# Substitutions in a minibinder against a Lactobacillus VRR-NUC protein

The binder covers a mixed surface on a VRR-NUC domain-containing protein from Lactobacillus. Several strands and a neighbouring helix present aromatic and aliphatic side chains, while the adjoining loops offer polar side chains and exposed backbone. The 93-residue minibinder meets this surface mainly through its first and third helices. All structures and outcomes here are computed, and none has been tested at the bench.

Target sequence: MRRVRRKNNLEHQIQSDITAVLRLHRCEVHRMNVGLFYTKDGRRVRTGVEPGFPDLFGVKLDNQKAFMIEVKTPTGKIQPSQINFHHMLMHNNVIHGIARSMDDALKIVDEELVGYGYPDTKDTLWL

Starting binder: SKEKEKELKYLEKARENFDNNFILLFKIFFPMFGKKKEASAEEAREFFEKLIKKYEDNGGDGDPSIPLFAHIYNTLKRFYKRVERELRELEAQ

Folding the sequences together gives this model.
Amino acid sequence: MRRVRRKNNLEHQIQSDITAVLRLHRCEVHRMNVGLFYTKDGRRVRTGVEPGFPDLFGVKLDNQKAFMIEVKTPTGKIQPSQINFHHMLMHNNVIHGIARSMDDALKIVDEELVGYGYPDTKDTLWL
Amino acid sequence: SKEKEKELKYLEKARENFDNNFILLFKIFFPMFGKKKEASAEEAREFFEKLIKKYEDNGGDGDPSIPLFAHIYNTLKRFYKRVERELRELEAQ
Repeated sequence: MRRVRRKNNLEHQIQSDITAVLRLHRCEVHRMNVGLFYTKDGRRVRTGVEPGFPDLFGVKLDNQKAFMIEVKTPTGKIQPSQINFHHMLMHNNVIHGIARSMDDALKIVDEELVGYGYPDTKDTLWL
Repeated sequence: SKEKEKELKYLEKARENFDNNFILLFKIFFPMFGKKKEASAEEAREFFEKLIKKYEDNGGDGDPSIPLFAHIYNTLKRFYKRVERELRELEAQ
């Protein structure tokens, strides 16, 4: 995979805010966007994930349940690949949702919501 | 004791949730690299241990998603080992 999804400045800020508030809210949170990682012997490695993969992966430290959050601006559109990934998460009953604010992210995590912020999947489900 | 029983139940549930996390990570990652559809939590952990070791032994040559999933897996493994340690300590009381 040679290309990573890019975010605009507002979306980056929202993602940073969500990451910070969740970490203060007793969560381990990881960005799934392109980044640099180091091997045990110190080499740098670039990462890439398929389009549609949620922006954030986390674990609630109080009960160790995993969650995934897709970050959008208030007007941001949901891409088809994001819908496909969301269906896999629904099938596995995974805590996940779209967060357009810190409040959305806290709601998803605290209420352990499955599919929050995605459209009704009845007409969009593809198996 | 009652307090020991509550703590044991909490830690056992935490271990179960980590098992589910390893299985979830396998379900996400495995279709990218293989044909096996299901794994126990132990099989999922063994899969990732072998995959990461091979990637590191090959000097980091391989699919670019491997280091990201390795990072996530190693984070989960660290927390899992903490839960296991706490269980052992509680049982030793």

Each round modifies the parent, meaning the best design so far, and is compared with it.

## Round 1: Y10R and F33R

Together, Y10R and F33R come out ahead in the prediction, and both are carried forward. In binder helix 1, Tyr10 hydrogen-bonds to the backbone of target Asp62, whereas Arg10 makes no lasting contact. Position 33 makes none with either side chain. Arginine may suit solvent-facing sites better than an aromatic ring, but the contacts do not explain the gain, and neither substitution is tested alone.

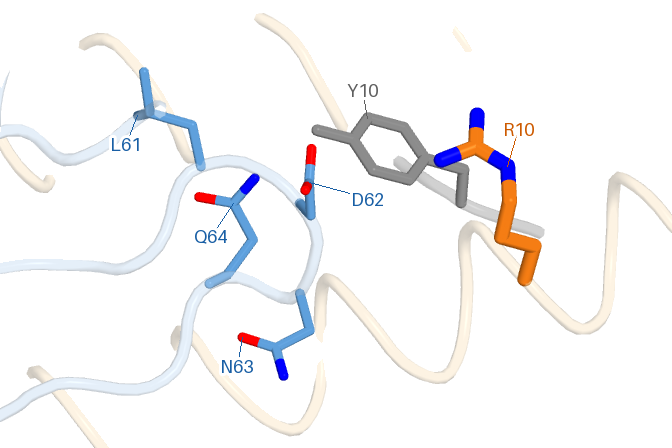
Y10R beside target Leu61, Asp62, Asn63 and Gln64, with the old side chain gray, the new one orange and target residues blue. The close-ups each come from a single predicted structure, whose polar contacts are dashed; the text follows the consensus of the predictions, so the two can differ.

## Round 2: F69I

F69I comes out level with the parent and is not kept. Neither the parent's Phe69, in helix 3, nor its replacement steadily touches the target. The binder shifts, bringing its Asp63 to target Thr47 and Gly48 and its Pro64 to target Phe37, while its Ile28 leaves target Met88. These changes may offset one another.

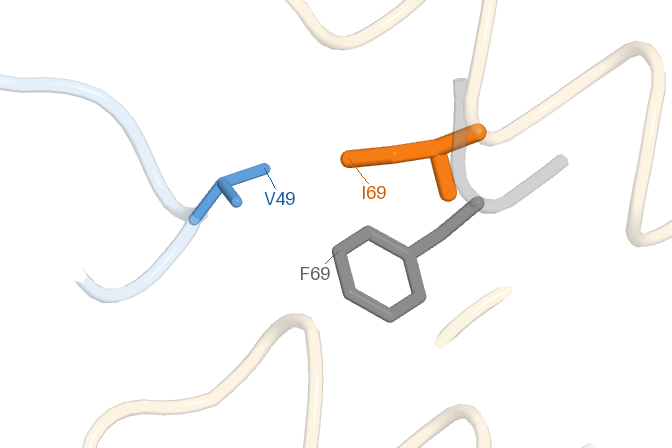
F69I shown with target Val49.

## Round 3: F69L

F69L falls behind in the prediction, so Phe69 stays. Leucine also makes no persistent target contact. Since the equally sized isoleucine is tolerated, loss of the ring alone cannot account for the result, and the contacts offer no explanation.

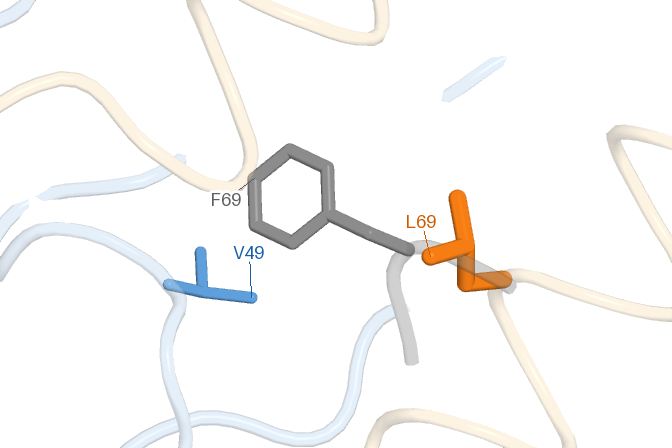
F69L shown with target Val49.

## Round 4: L76Y

With L76Y, the prediction is essentially unchanged, and the parent stands. Leu76 in binder helix 3 only grazes target Val59, while the larger tyrosine rests against both Val59 and Phe57. Other packing is gained, but binder Asn21 loses its hydrogen bond to target Ala66 and binder Ile28 parts from target Met88. The added bulk seems to trade some contacts for others.

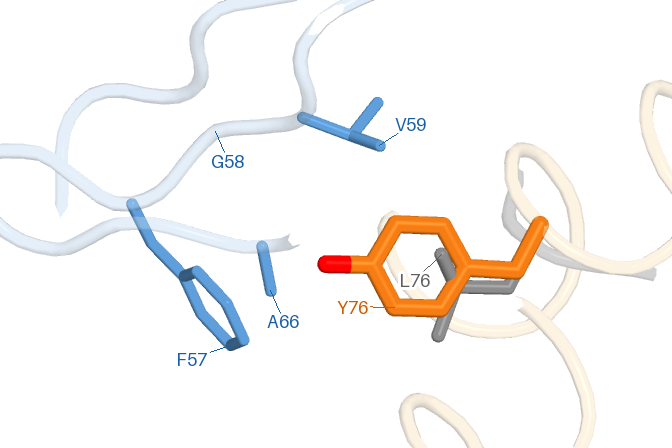
L76Y with target Phe57, Gly58, Val59 and Ala66.

## Round 5: P31Q and L68F

The combination of P31Q and L68F comes out far behind in the prediction and is dropped. Gln31 in binder helix 1, like proline, merely brushes the target helix, and Phe68 in helix 3 meets target Met32 as leucine does. Elsewhere, hydrogen bonds from binder Lys27 to target Asn92 and from binder His71 to target His30 disappear. Either substitution could be disturbing how the helices sit.

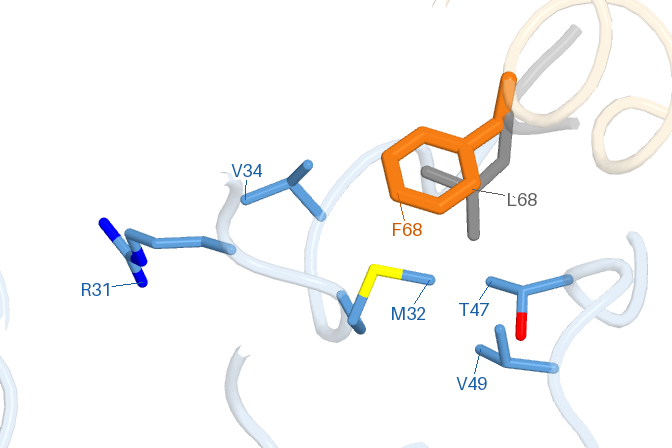
L68F among target Arg31, Met32, Val34, Thr47 and Val49.

## Round 6: L24I and P64K

L24I with P64K roughly ties the parent, and neither is retained. In binder helix 1, Ile24 preserves leucine's hydrophobic contact with target Val94. In the binder loop, Lys64 replaces proline's glancing contact with a backbone-to-backbone hydrogen bond to target Gly48, without net benefit.

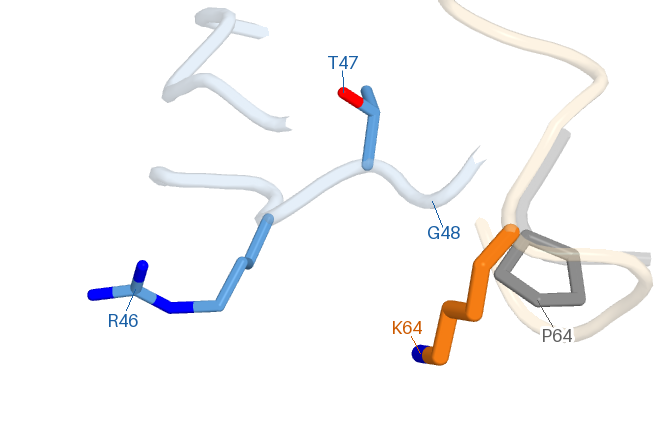
P64K near target Arg46, Thr47 and Gly48, with the old binder superposed on the new pose.

## Round 7: F18Y and L76K

F18Y and L76K put the design far behind in the prediction and are discarded. In the parent, Phe18 of helix 1 lies against target Gln64 and Leu76 skims target Val59, but the variant cannot be placed reliably on the target. A charged lysine beside hydrophobic strand residues is a plausible cause, although the tyrosine may also contribute.

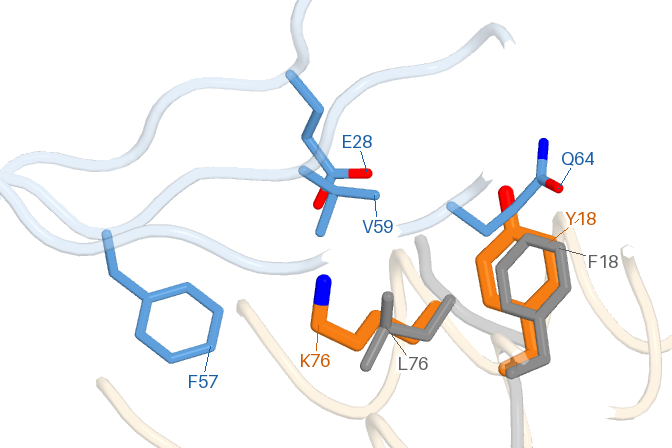
L76K and F18Y with target Glu28, Phe57, Val59 and Gln64.

## Round 8: N17D

On its own, N17D comes out far behind in the prediction and is rejected. Asn17 in binder helix 1 hydrogen-bonds to the backbone of target Asn63 and lies against Gln64 and Lys65. With aspartate, no dependable binding arrangement emerges. Aspartate has a similar shape but is charged and lacks the amide's hydrogen-bond donor, which this backbone probably requires.

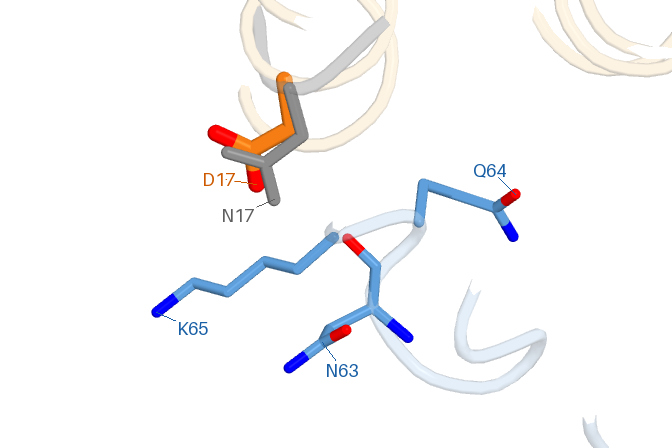
N17D, overlaid on the earlier pose, beside target Asn63, Gln64 and Lys65.

## Round 9: N17L

N17L also trails the parent by a wide margin, leaving Asn17 in place. Leucine cannot supply the side-chain hydrogen bond to target Asn63, and the modelled placement is again uncertain. Since a neutral replacement fails too, the missing amide is a likelier explanation than charge alone.

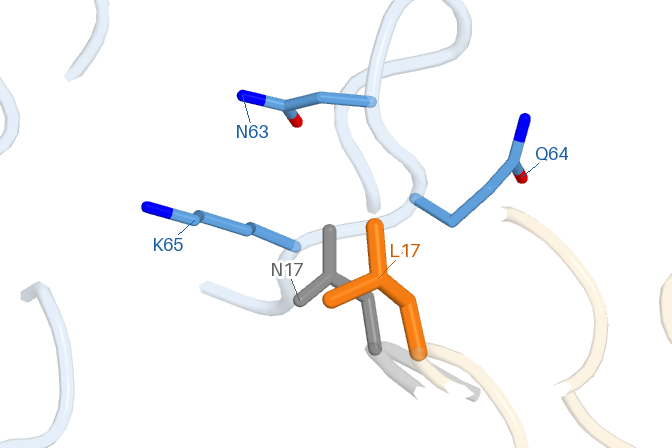
N17L beside target Asn63, Gln64 and Lys65.

## Round 10: L24Y and G60E

Paired, L24Y and G60E land far behind in the prediction, and the parent is kept. Binder Leu24 sits against target Val94, and Gly60 in the binder loop just reaches target Arg43. The variant has no well-defined position on the target. Tyrosine may crowd its site, or losing glycine may strain the loop; this round cannot separate the two.

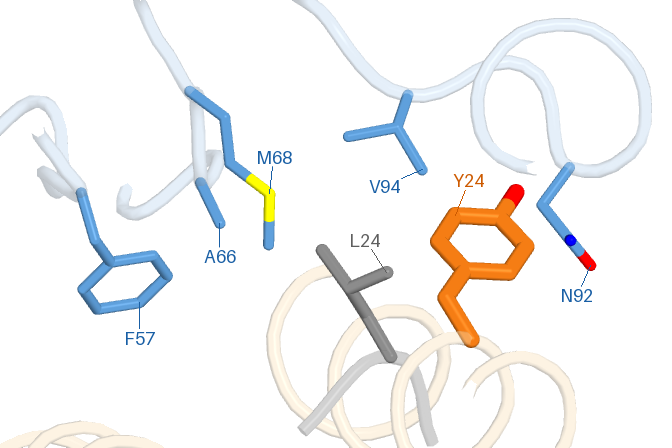
L24Y among target Phe57, Ala66, Met68, Asn92 and Val94.

## Round 11: P31F

P31F comes out far ahead in the prediction and gives the new parent. Where binder Pro31 scarcely reaches target Met88, phenylalanine lies across Asn84, Phe85 and Met88 of the target helix. The ring probably buries a largely hydrophobic patch that proline leaves open and that glutamine did not engage in round 5.

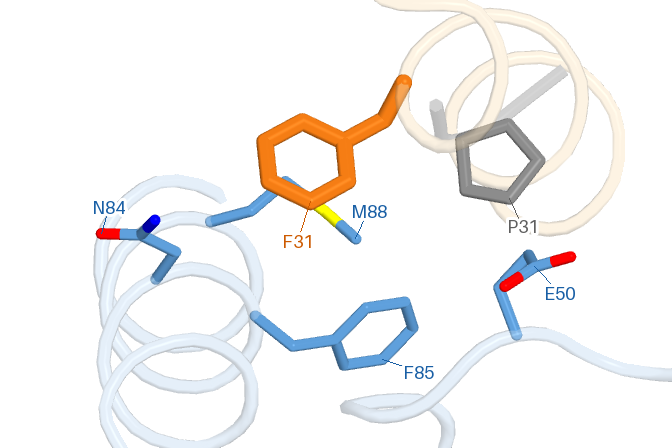
P31F with target Glu50, Asn84, Phe85 and Met88.

## Round 12: P64G and E91D

P64G and E91D leave the prediction about even and are not carried forward. Binder Gly64, like proline, only skirts the target around Arg46 and Thr47. Position 91 in binder helix 3 has no stable target contact with either acid, so there seems little to gain or lose.

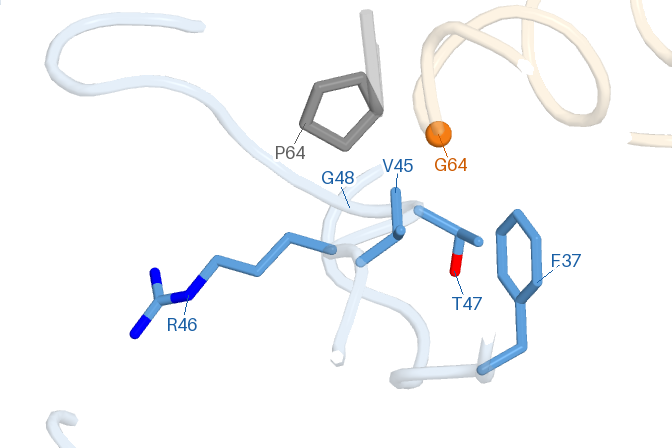
P64G near target Phe37, Val45, Arg46, Thr47 and Gly48.

## Round 13: F18Y and I72R

The variant carrying F18Y and I72R finishes far behind the parent and is set aside. Binder Phe18 contacts target Gln64, and Ile72 in helix 3 nestles against target Met32 and Phe57. After substitution, no convincing complex is predicted. Burying arginine on this nonpolar surface is probably costly, but F18Y, shared with round 7, cannot be excluded.

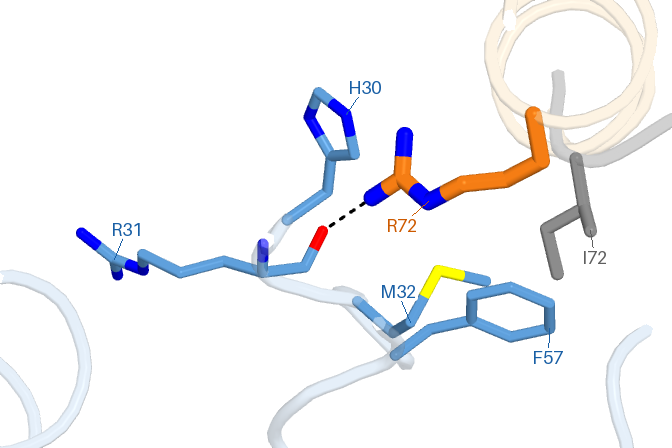
I72R with target His30, Arg31, Met32 and Phe57.

## Round 14: F18L

F18L moves the design far ahead in the prediction and is incorporated into the parent. Leucine keeps the ring's contact with target Gln64, although binder Asn17 stops packing against that residue. New packing joins binder Asn21 to target Ala66, binder Ile72 to target Phe53, and binder Phe79 to target Val59. The smaller side chain may let both helices settle more closely.

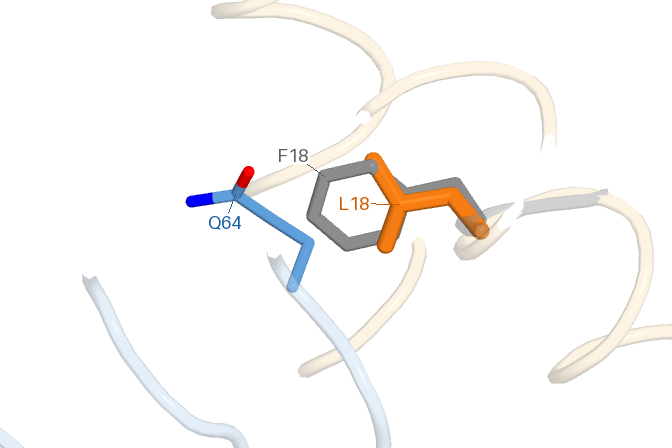
F18L beside target Gln64.

## Round 15: H71L

H71L comes out neither ahead nor behind, so His71 remains. This residue of binder helix 3 hydrogen-bonds to target His30 and touches both His30 and Phe37, whereas leucine keeps only the His30 packing. A new hydrogen bond from binder Thr75 to target His30, with added packing elsewhere, may compensate.

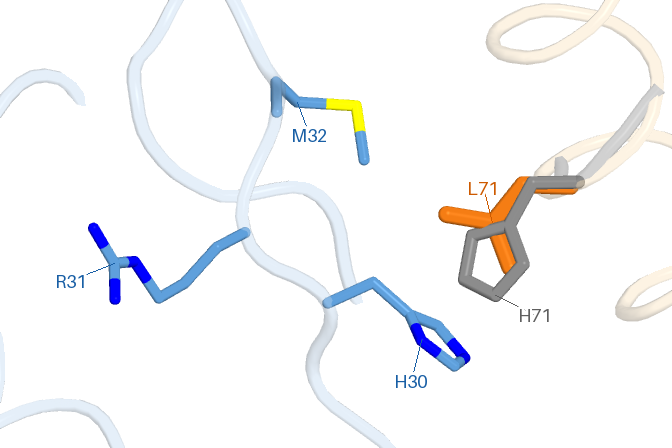
H71L near target His30, Arg31 and Met32, with the old binder superposed on the new pose.

## Round 16: K36I

The prediction places K36I on a par with the parent, which is retained. Lys36, in a binder loop, lightly brushes target Leu127, and isoleucine has no sustained contact. Binder Phe79 gains contact with target Gln64, to no evident advantage.

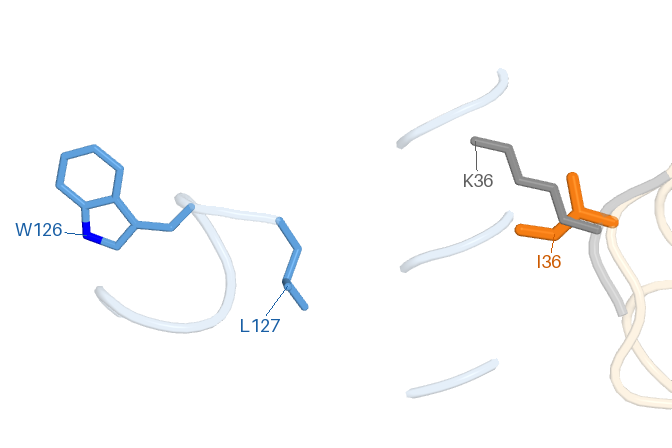
K36I near target Trp126 and Leu127.

## The design with Y10R, F18L, P31F and F33R

The best design overall is the round 14 variant, which comes out far ahead of the start and has a confidently predicted interface.

Final binder: SKEKEKELKRLEKARENLDNNFILLFKIFFFMRGKKKEASAEEAREFFEKLIKKYEDNGGDGDPSIPLFAHIYNTLKRFYKRVERELRELEAQ

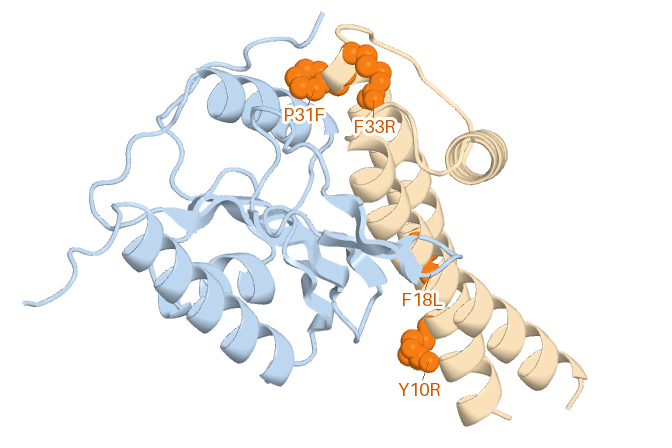
The final complex, with the target pale blue, the binder pale orange and side chains that differ from the start as orange spheres.

Along binder helix 1, the predictions favor amides at positions 17 and 21 to hydrogen-bond with the target backbone, leucine over phenylalanine at 18, and phenylalanine at 31 against the target helix. Between them, aliphatic residues at 24 and 28 cover hydrophobic surface, while Lys27 hydrogen-bonds to target Asn92.

In binder helix 3, the favored design sets nonpolar Leu68, Ile72, Leu76 and Phe79 over target Met32, Phe53, Phe57 and Val59. Binder Arg78 forms a salt bridge with target Glu28, and position 71 accepts histidine or leucine. Binder loop positions 36 and 64 appear tolerant.

The predictions argue against aspartate or leucine at binder position 17 and leucine at 69. Less certainly, because these occur only in paired substitutions, they disfavor positive charge at 72 or 76 and aromatic bulk at 24 or 68.